Side-chain replacements in a nanobody against a Weissella antitoxin

The target is the antitoxin component of a Weissella toxin-antitoxin system, or possibly one domain of it: MENNNKDIRYLKAMLQFVDEIQEIASRQPLVDILDKPDVELSAIMMKLTQIGELVGRLSFNTIENYPDVPWIQIKGLRNTIVHEYEKVDREQLKDVITTDLDSLKDMLNDVVRNELRRTRNEF

The starting binder is a nanobody of 114 residues: QVQLVESGGGLVQAEGSLRLSCLVSGDSFRRSVLGWYRQAPGKQREFVARIHTSLLKDYADSVRGRFTISKDNSKKTLYLQMGSLQPEDTAVYYCRLGWRGDYWGQGTQVTVSS

Predicted structure:
Amino acid sequence: MENNNKDIRYLKAMLQFVDEIQEIASRQPLVDILDKPDVELSAIMMKLTQIGELVGRLSFNTIENYPDVPWIQIKGLRNTIVHEYEKVDREQLKDVITTDLDSLKDMLNDVVRNELRRTRNEF
Amino acid sequence: QVQLVESGGGLVQAEGSLRLSCLVSGDSFRRSVLGWYRQAPGKQREFVARIHTSLLKDYADSVRGRFTISKDNSKKTLYLQMGSLQPEDTAVYYCRLGWRGDYWGQGTQVTVSS
Repeated sequence: MENNNKDIRYLKAMLQFVDEIQEIASRQPLVDILDKPDVELSAIMMKLTQIGELVGRLSFNTIENYPDVPWIQIKGLRNTIVHEYEKVDREQLKDVITTDLDSLKDMLNDVVRNELRRTRNEF
Repeated sequence: QVQLVESGGGLVQAEGSLRLSCLVSGDSFRRSVLGWYRQAPGKQREFVARIHTSLLKDYADSVRGRFTISKDNSKKTLYLQMGSLQPEDTAVYYCRLGWRGDYWGQGTQVTVSS
């Protein structure tokens, strides 16, 4: 009952990290970020890690209420683009930045809207 | 209205390969979670694979490493590439569109002979 307020904060924090990744990627050509693995790439990878940590903090009830959401895969998203030698897969990272984050953002926004509606209906 | 039409099933020898396709009508394809499920005779329907984005994929342990799920947003088509097929993979395979509804195809038969 009350634990979805914490979950809403965690979900909104995930959305903020997505926005921050997209902001970093909007400031310069993507090829420059990928060809110069420096501060921008490290920031993107850290924010992907932070999204995964926030999935790990979600309550069991929220995970169970949205069985179609790929929570485990979102949690491991950073690790999915880092191959066995800790090398970033440039093609997969490009797909995340240009396409997949928008889809993830839409899905997480829907979860937040549904959770906000559930909180209001309890009162 | 969402409709799902599977194709690509058939008879294949053990260790063979098949590619299943699922054509999805309507505008929900891109923003949905798409998946494959299967049902063998006398068993409950079981999860095979699911995809939201190219990097947000999930597989049943029994097919991991042998099957690959993918989708083509421009063709509104979900795929399942099945390799190293075994007789235990014999089933009716169903396409599912979830998250923005709960829609199922009519299924396509896959039969793996020894």

The site comprises a target loop, Tyr66 to Pro70, and neighboring helices. These present nonpolar side chains, including Ile74, Leu77, Leu104 and Met107, alongside polar ones such as Gln73, Asp100, Ser103 and Asp110. Residues are numbered sequentially along each chain, without an antibody numbering scheme.

All structures and outcomes here are computed, and none has been checked by experiment. Each candidate is made from, and compared with, the best design so far, called the reference. Replacements are always in the binder, and the residues they contact belong to the target.

The first candidate changes glycine 98 to alanine in CDR3, where the glycine just grazes Asp68. It is a poorer predicted binder, and no reliable pose emerges. The loop may need a backbone shape that glycine permits, or lack room for a methyl group.

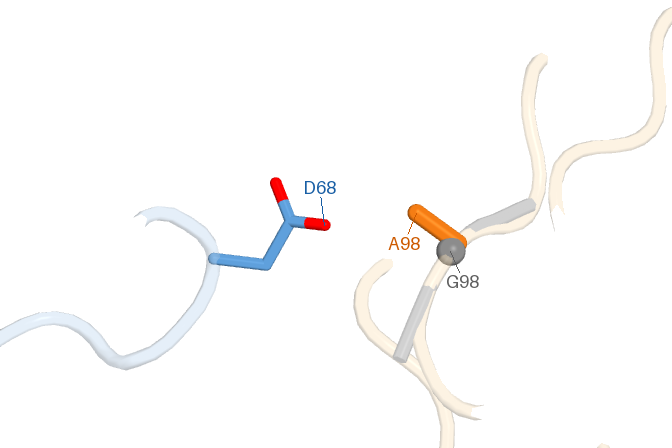
Glycine 98 to alanine near Asp68, with the old side chain gray, the new one orange and target residues blue, as in every close-up. Here and below, any dashes link polar atoms that lie close in one sampled model; the discussion ignores those that don't recur across predictions.

In CDR2, the next replacement is leucine 56 to phenylalanine. The leucine rests against Pro70, Gln73 and Ile74. This candidate is a better predicted binder and becomes the reference. The ring keeps those contacts and extends to Leu77, Asp100, Leu104 and Met107, suggesting that it fills a largely nonpolar hollow between helices.

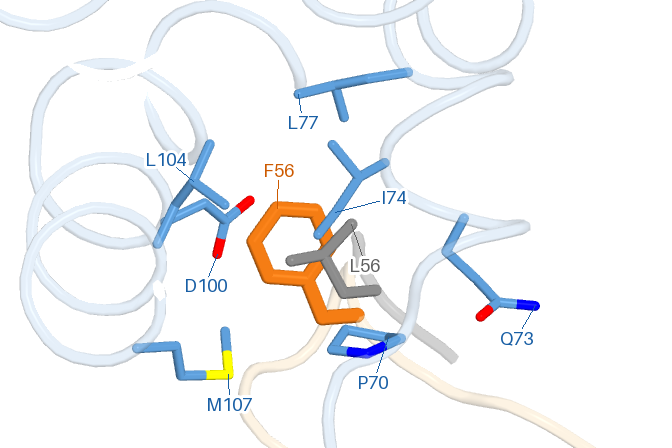
Leucine 56 to phenylalanine, with target Pro70, Gln73, Ile74, Leu77, Asp100, Leu104 and Met107.

Histidine 52, also in CDR2, now touches Pro70 and Met107 and hydrogen-bonds to the backbone of Asp68. Changing histidine 52 to leucine gives a better predicted binder, which is carried forward. Leucine gives up the hydrogen bond but lies against Pro70, Ser103 and Met107, while binder Ser54 and the backbone of binder Leu55 gain hydrogen bonds to Asp100. A nonpolar side chain probably suits the neighboring proline and methionine.

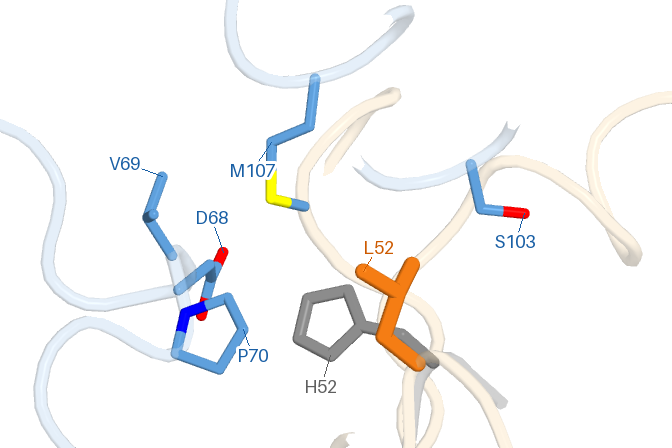
Histidine 52 to leucine, with target Asp68, Val69, Pro70, Ser103 and Met107.

Phenylalanine 56 to valine alters the residue lying among Pro70, Gln73, Ile74, Leu77, Asp100 and Leu104. The result is a far poorer predicted binder. Valine retains only Pro70, Gln73 and Leu77, and binder Thr53 and Leu55 lose their hydrogen bonds to Asp100. It appears too short to fill the hollow.

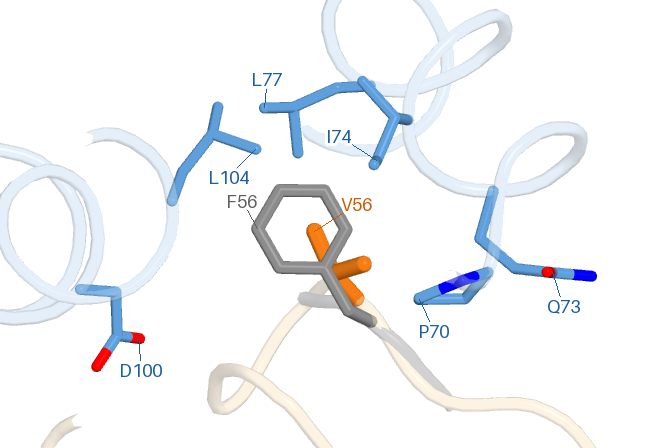
Phenylalanine 56 to valine, with target Pro70, Gln73, Ile74, Leu77, Asp100 and Leu104.

Another candidate changes aspartate 58 to phenylalanine, at a CDR2 position touching Gln73. It is a much poorer predicted binder and cannot be placed on the target with confidence. A bulky ring may fit badly beside the polar glutamine, though no contacts are available to confirm this.

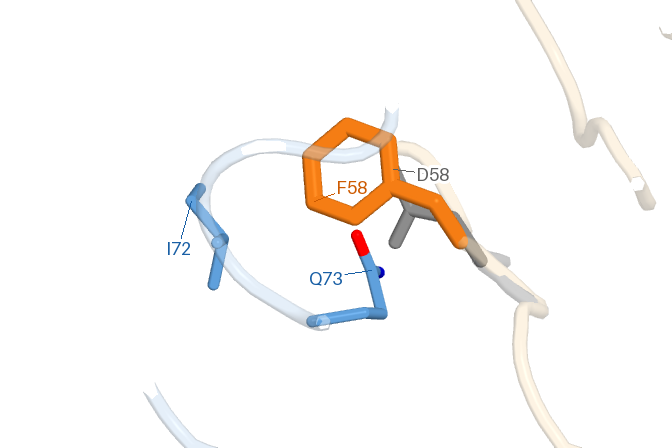
Aspartate 58 to phenylalanine, with target Ile72 and Gln73.

Serine 54 in CDR2 hydrogen-bonds to Asp100. With serine 54 to proline, the nanobody is a better predicted binder, and this becomes the reference. Proline touches Gln92, while the bonds to Asp100 from this position and from the backbone of binder Leu55 disappear. The contacts do not readily explain the gain, but proline may stiffen the loop in a useful shape.

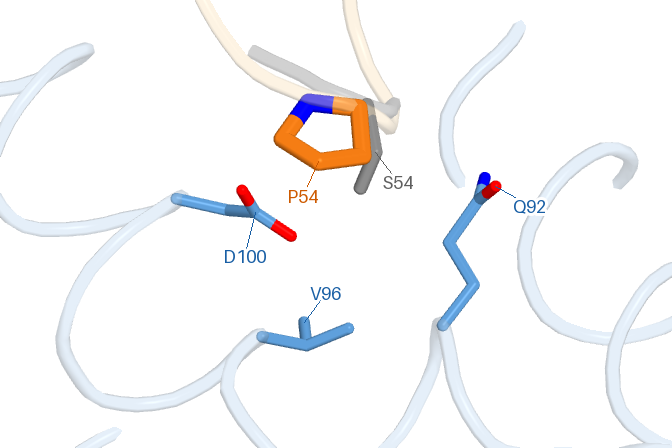
Serine 54 to proline, with target Gln92, Val96 and Asp100.

In CDR1, valine 33 to isoleucine lengthens a side chain that sits against Asp68. A poorer predicted binder results. Isoleucine additionally reaches Met107, but binder Trp99 no longer nestles against Asp68, so the extra carbon may crowd this region.

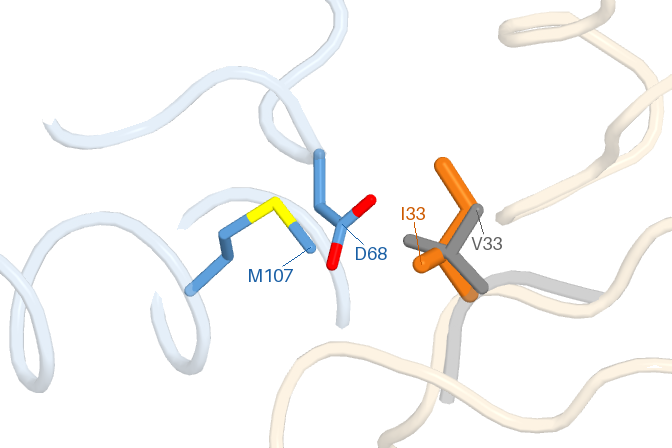
Valine 33 to isoleucine, with target Asp68 and Met107.

Arginine 31 to asparagine replaces a CDR1 residue that forms a salt bridge with Asp106. The candidate is neither a better nor a poorer predicted binder, and the reference stands. Asparagine only brushes Ser103 and Asp106. The bridge evidently adds little, as is common for ion pairs exposed to water.

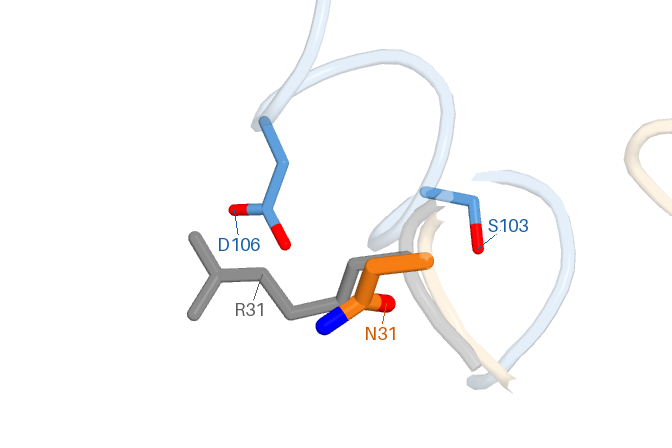
Arginine 31 to asparagine, with target Ser103 and Asp106.

Threonine 53 in CDR2 lies against Asp100 and hydrogen-bonds to it. The replacement of threonine 53 with asparagine yields a far poorer predicted binder, with no dependable pose. Although asparagine can also donate hydrogen bonds, the site may require threonine's shorter reach and branched shape.

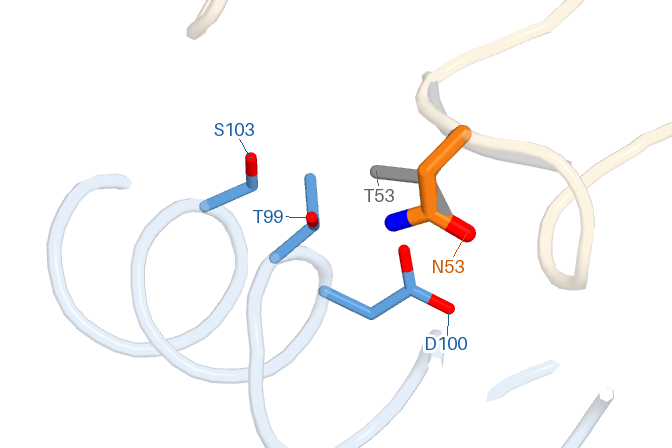
Threonine 53 to asparagine, with target Thr99, Asp100 and Ser103.

Next comes arginine 30 to isoleucine, at a CDR1 position in marginal contact with Ser103. As a predicted binder, this candidate is about level with the reference and is not kept. Isoleucine makes no lasting contact, suggesting a peripheral position.

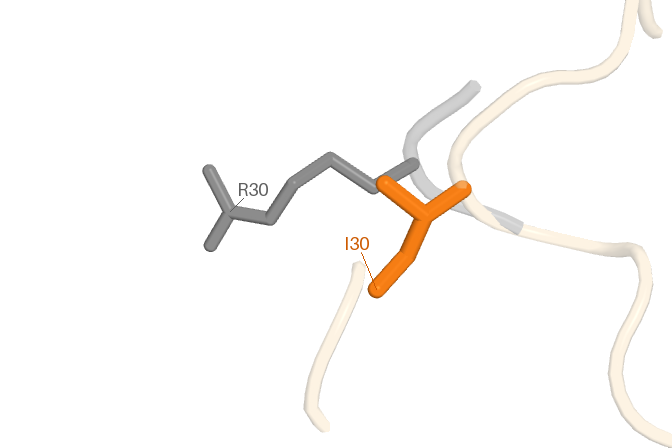
Arginine 30 to isoleucine, with no target residue near enough to be drawn.

Phenylalanine 56 to leucine restores the starting residue in place of the ring that spans the hollow from Pro70 to Leu104. This makes a poorer predicted binder. Leucine touches only Gln73 and Ile74, which again suggests that a smaller side chain leaves the hollow underfilled.

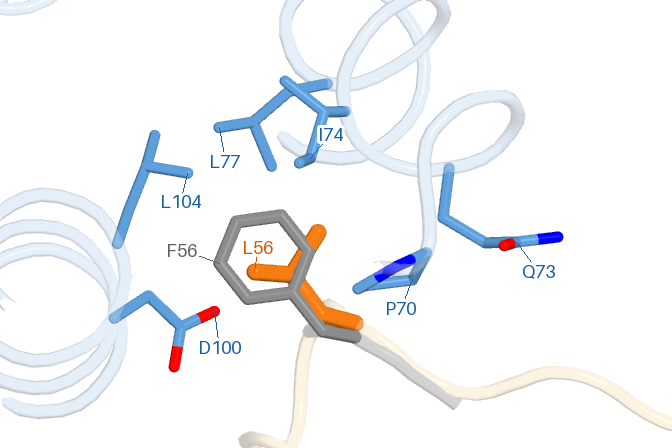
Phenylalanine 56 to leucine, with target Pro70, Gln73, Ile74, Leu77, Asp100 and Leu104.

Tryptophan 99 in CDR3 covers Tyr66, Asp68, Val69, Met107, Asp110 and Val111. It also hydrogen-bonds to Asp110 and, through its backbone, to Asp68. Changing tryptophan 99 to histidine gives a comparable predicted binder, so tryptophan stays. Histidine keeps both bonds but lies against Met107 alone. The broad coverage of the larger ring therefore seems dispensable in this design.

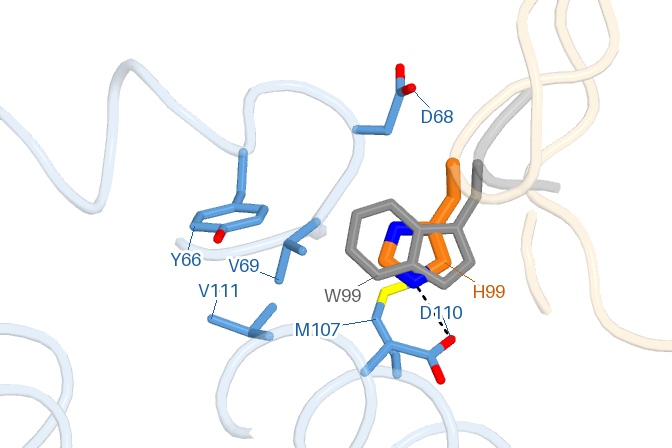
Tryptophan 99 to histidine, with target Tyr66, Asp68, Val69, Met107, Asp110 and Val111.

One candidate combines serine 28 to aspartate, arginine 31 to asparagine and valine 33 to isoleucine, all in CDR1. The serine has no stable contact, the arginine pairs with Asp106, and the valine touches Asp68. The combination is a poorer predicted binder. Asp28 stays clear of the target, Asn31 grazes Ser103, and Ile33 meets Met107 instead of Asp68. The earlier single replacements point to isoleucine as the likely cause, although the aspartate is untested alone.

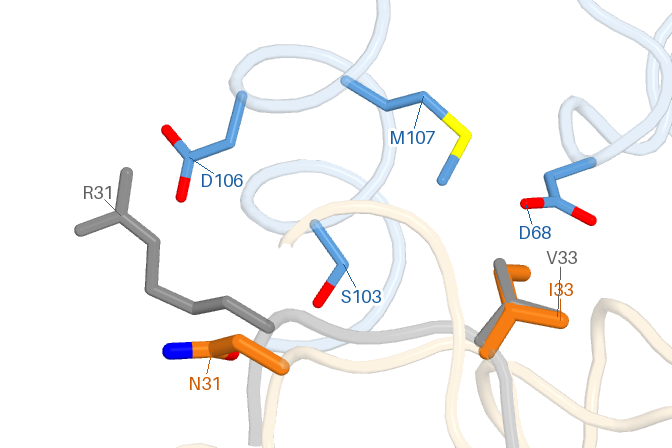
Valine 33 to isoleucine and arginine 31 to asparagine, with target Asp68, Ser103, Asp106 and Met107.

Phenylalanine 56 to lysine exchanges the ring beside Ile74, Leu77 and Leu104 for a flexible, charged chain. The candidate is a far poorer predicted binder, and its placement is uncertain. Burying a charge among these nonpolar side chains would probably be costly.

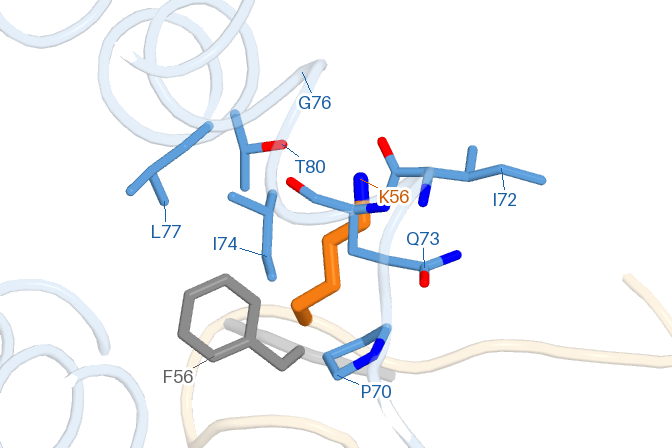
Phenylalanine 56 to lysine, laid onto the reference pose, with target Pro70, Ile72, Gln73, Ile74, Gly76, Leu77 and Thr80.

Serine 28 to aspartate is next joined by arginine 31 to serine and leucine 52 to phenylalanine. Beforehand, Ser28 has no regular partner, Arg31 bridges to Asp106, and Leu52 touches Ser103 and Met107. Together they give a better predicted binder, the new reference. Neither Asp28 nor Ser31 holds a contact, Phe52 keeps the leucine's partners, and binder Trp99 loses Asp110. The ring may cover Met107 more fully, but the contacts show no clear cause and no single replacement can be credited.

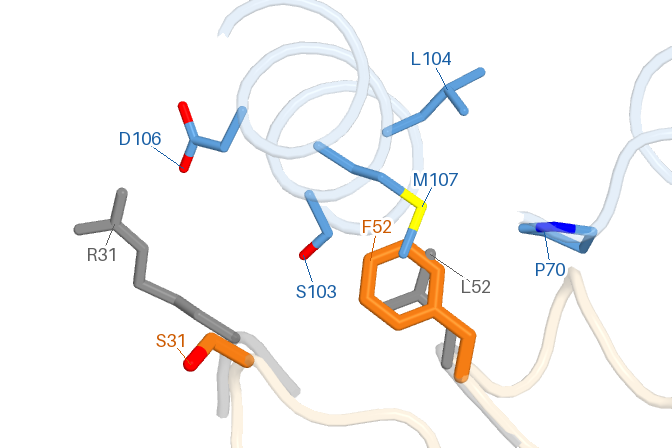
Leucine 52 to phenylalanine and arginine 31 to serine, with target Pro70, Ser103, Leu104, Asp106 and Met107.

Another combination is serine 31 to asparagine, valine 33 to isoleucine and tryptophan 99 to phenylalanine. The serine is free of the target, the valine touches Asp68, and the tryptophan covers Tyr66, Asp68, Val69, Met107 and Val111. This is a much poorer predicted binder. Yet Asn31 gains a hydrogen bond to Ser103, Ile33 still meets Asp68, and Phe99 keeps most of the tryptophan's contacts. These contacts leave the drop unexplained.

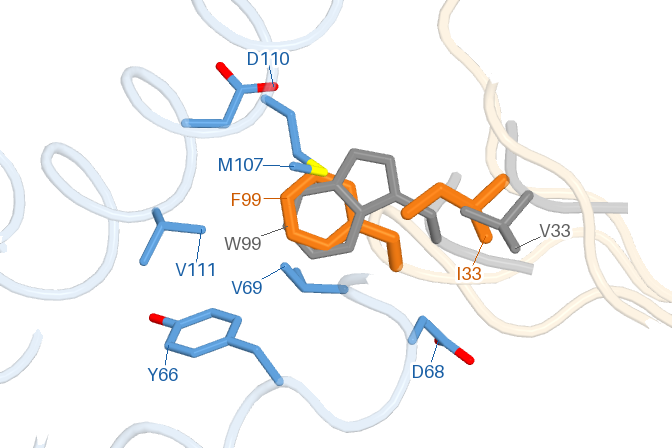
Tryptophan 99 to phenylalanine and valine 33 to isoleucine, with target Tyr66, Asp68, Val69, Met107, Asp110 and Val111.

Valine 33 to isoleucine is then made alone in the current reference, where valine still rests against Asp68. The outcome is a far poorer predicted binder. Isoleucine touches Asp68 and Met107 with no contact lost elsewhere, so crowding remains only an inference. This replacement could by itself account for the preceding result.

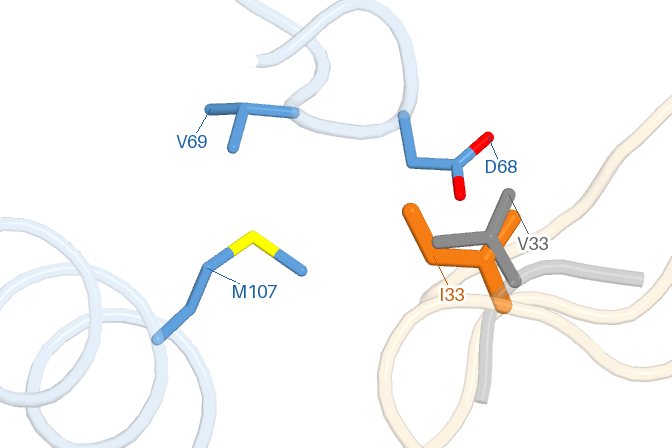
Valine 33 to isoleucine, with target Asp68, Val69 and Met107.

The best design overall carries Asp28, Ser31, Phe52, Pro54 and Phe56. It is a far better predicted binder than the starting nanobody, and its interface is modelled with confidence.

Its sequence is: QVQLVESGGGLVQAEGSLRLSCLVSGDDFRSSVLGWYRQAPGKQREFVARIFTPLFKDYADSVRGRFTISKDNSKKTLYLQMGSLQPEDTAVYYCRLGWRGDYWGQGTQVTVSS

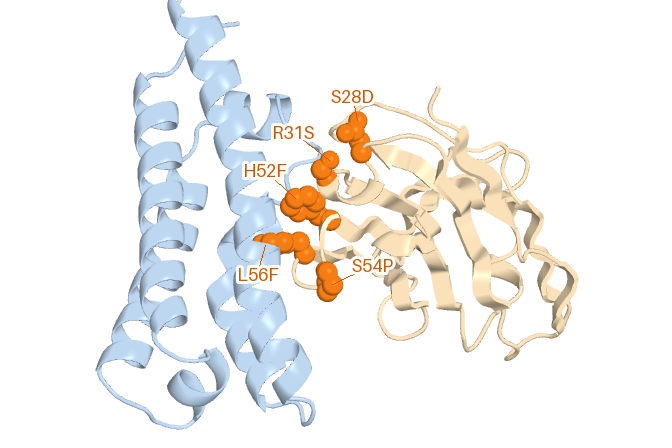
The whole final complex, with the target pale blue, the binder pale orange and the side chains that differ from the start as orange spheres.

Against this target, the predictions favor a nonpolar core built on CDR2, with close-fitting polar residues beside it. Binder position 56 does best with phenylalanine among target Pro70, Ile74, Leu77 and Leu104. Position 52 suits a nonpolar side chain against target Met107, and proline is preferred to serine at 54. Binder Thr53 at target Asp100 and binder Asp58 at target Gln73 are both worth keeping.

In CDR3, binder position 99 accepts tryptophan or histidine, each with a backbone hydrogen bond to target Asp68. Binder Arg96 and Arg100 form salt bridges with target Asp68 and Asp110, though their importance is untested. The arginines at binder positions 30 and 31 appear expendable.

The predictions disfavor smaller or charged side chains at binder position 56, asparagine at 53 and phenylalanine at 58. They also disfavor even a one-carbon enlargement of binder Gly98 or Val33, both next to target Asp68. Added bulk is favored where the target offers a nonpolar hollow to receive it, and an extra contact alone is no assurance of a better predicted binder.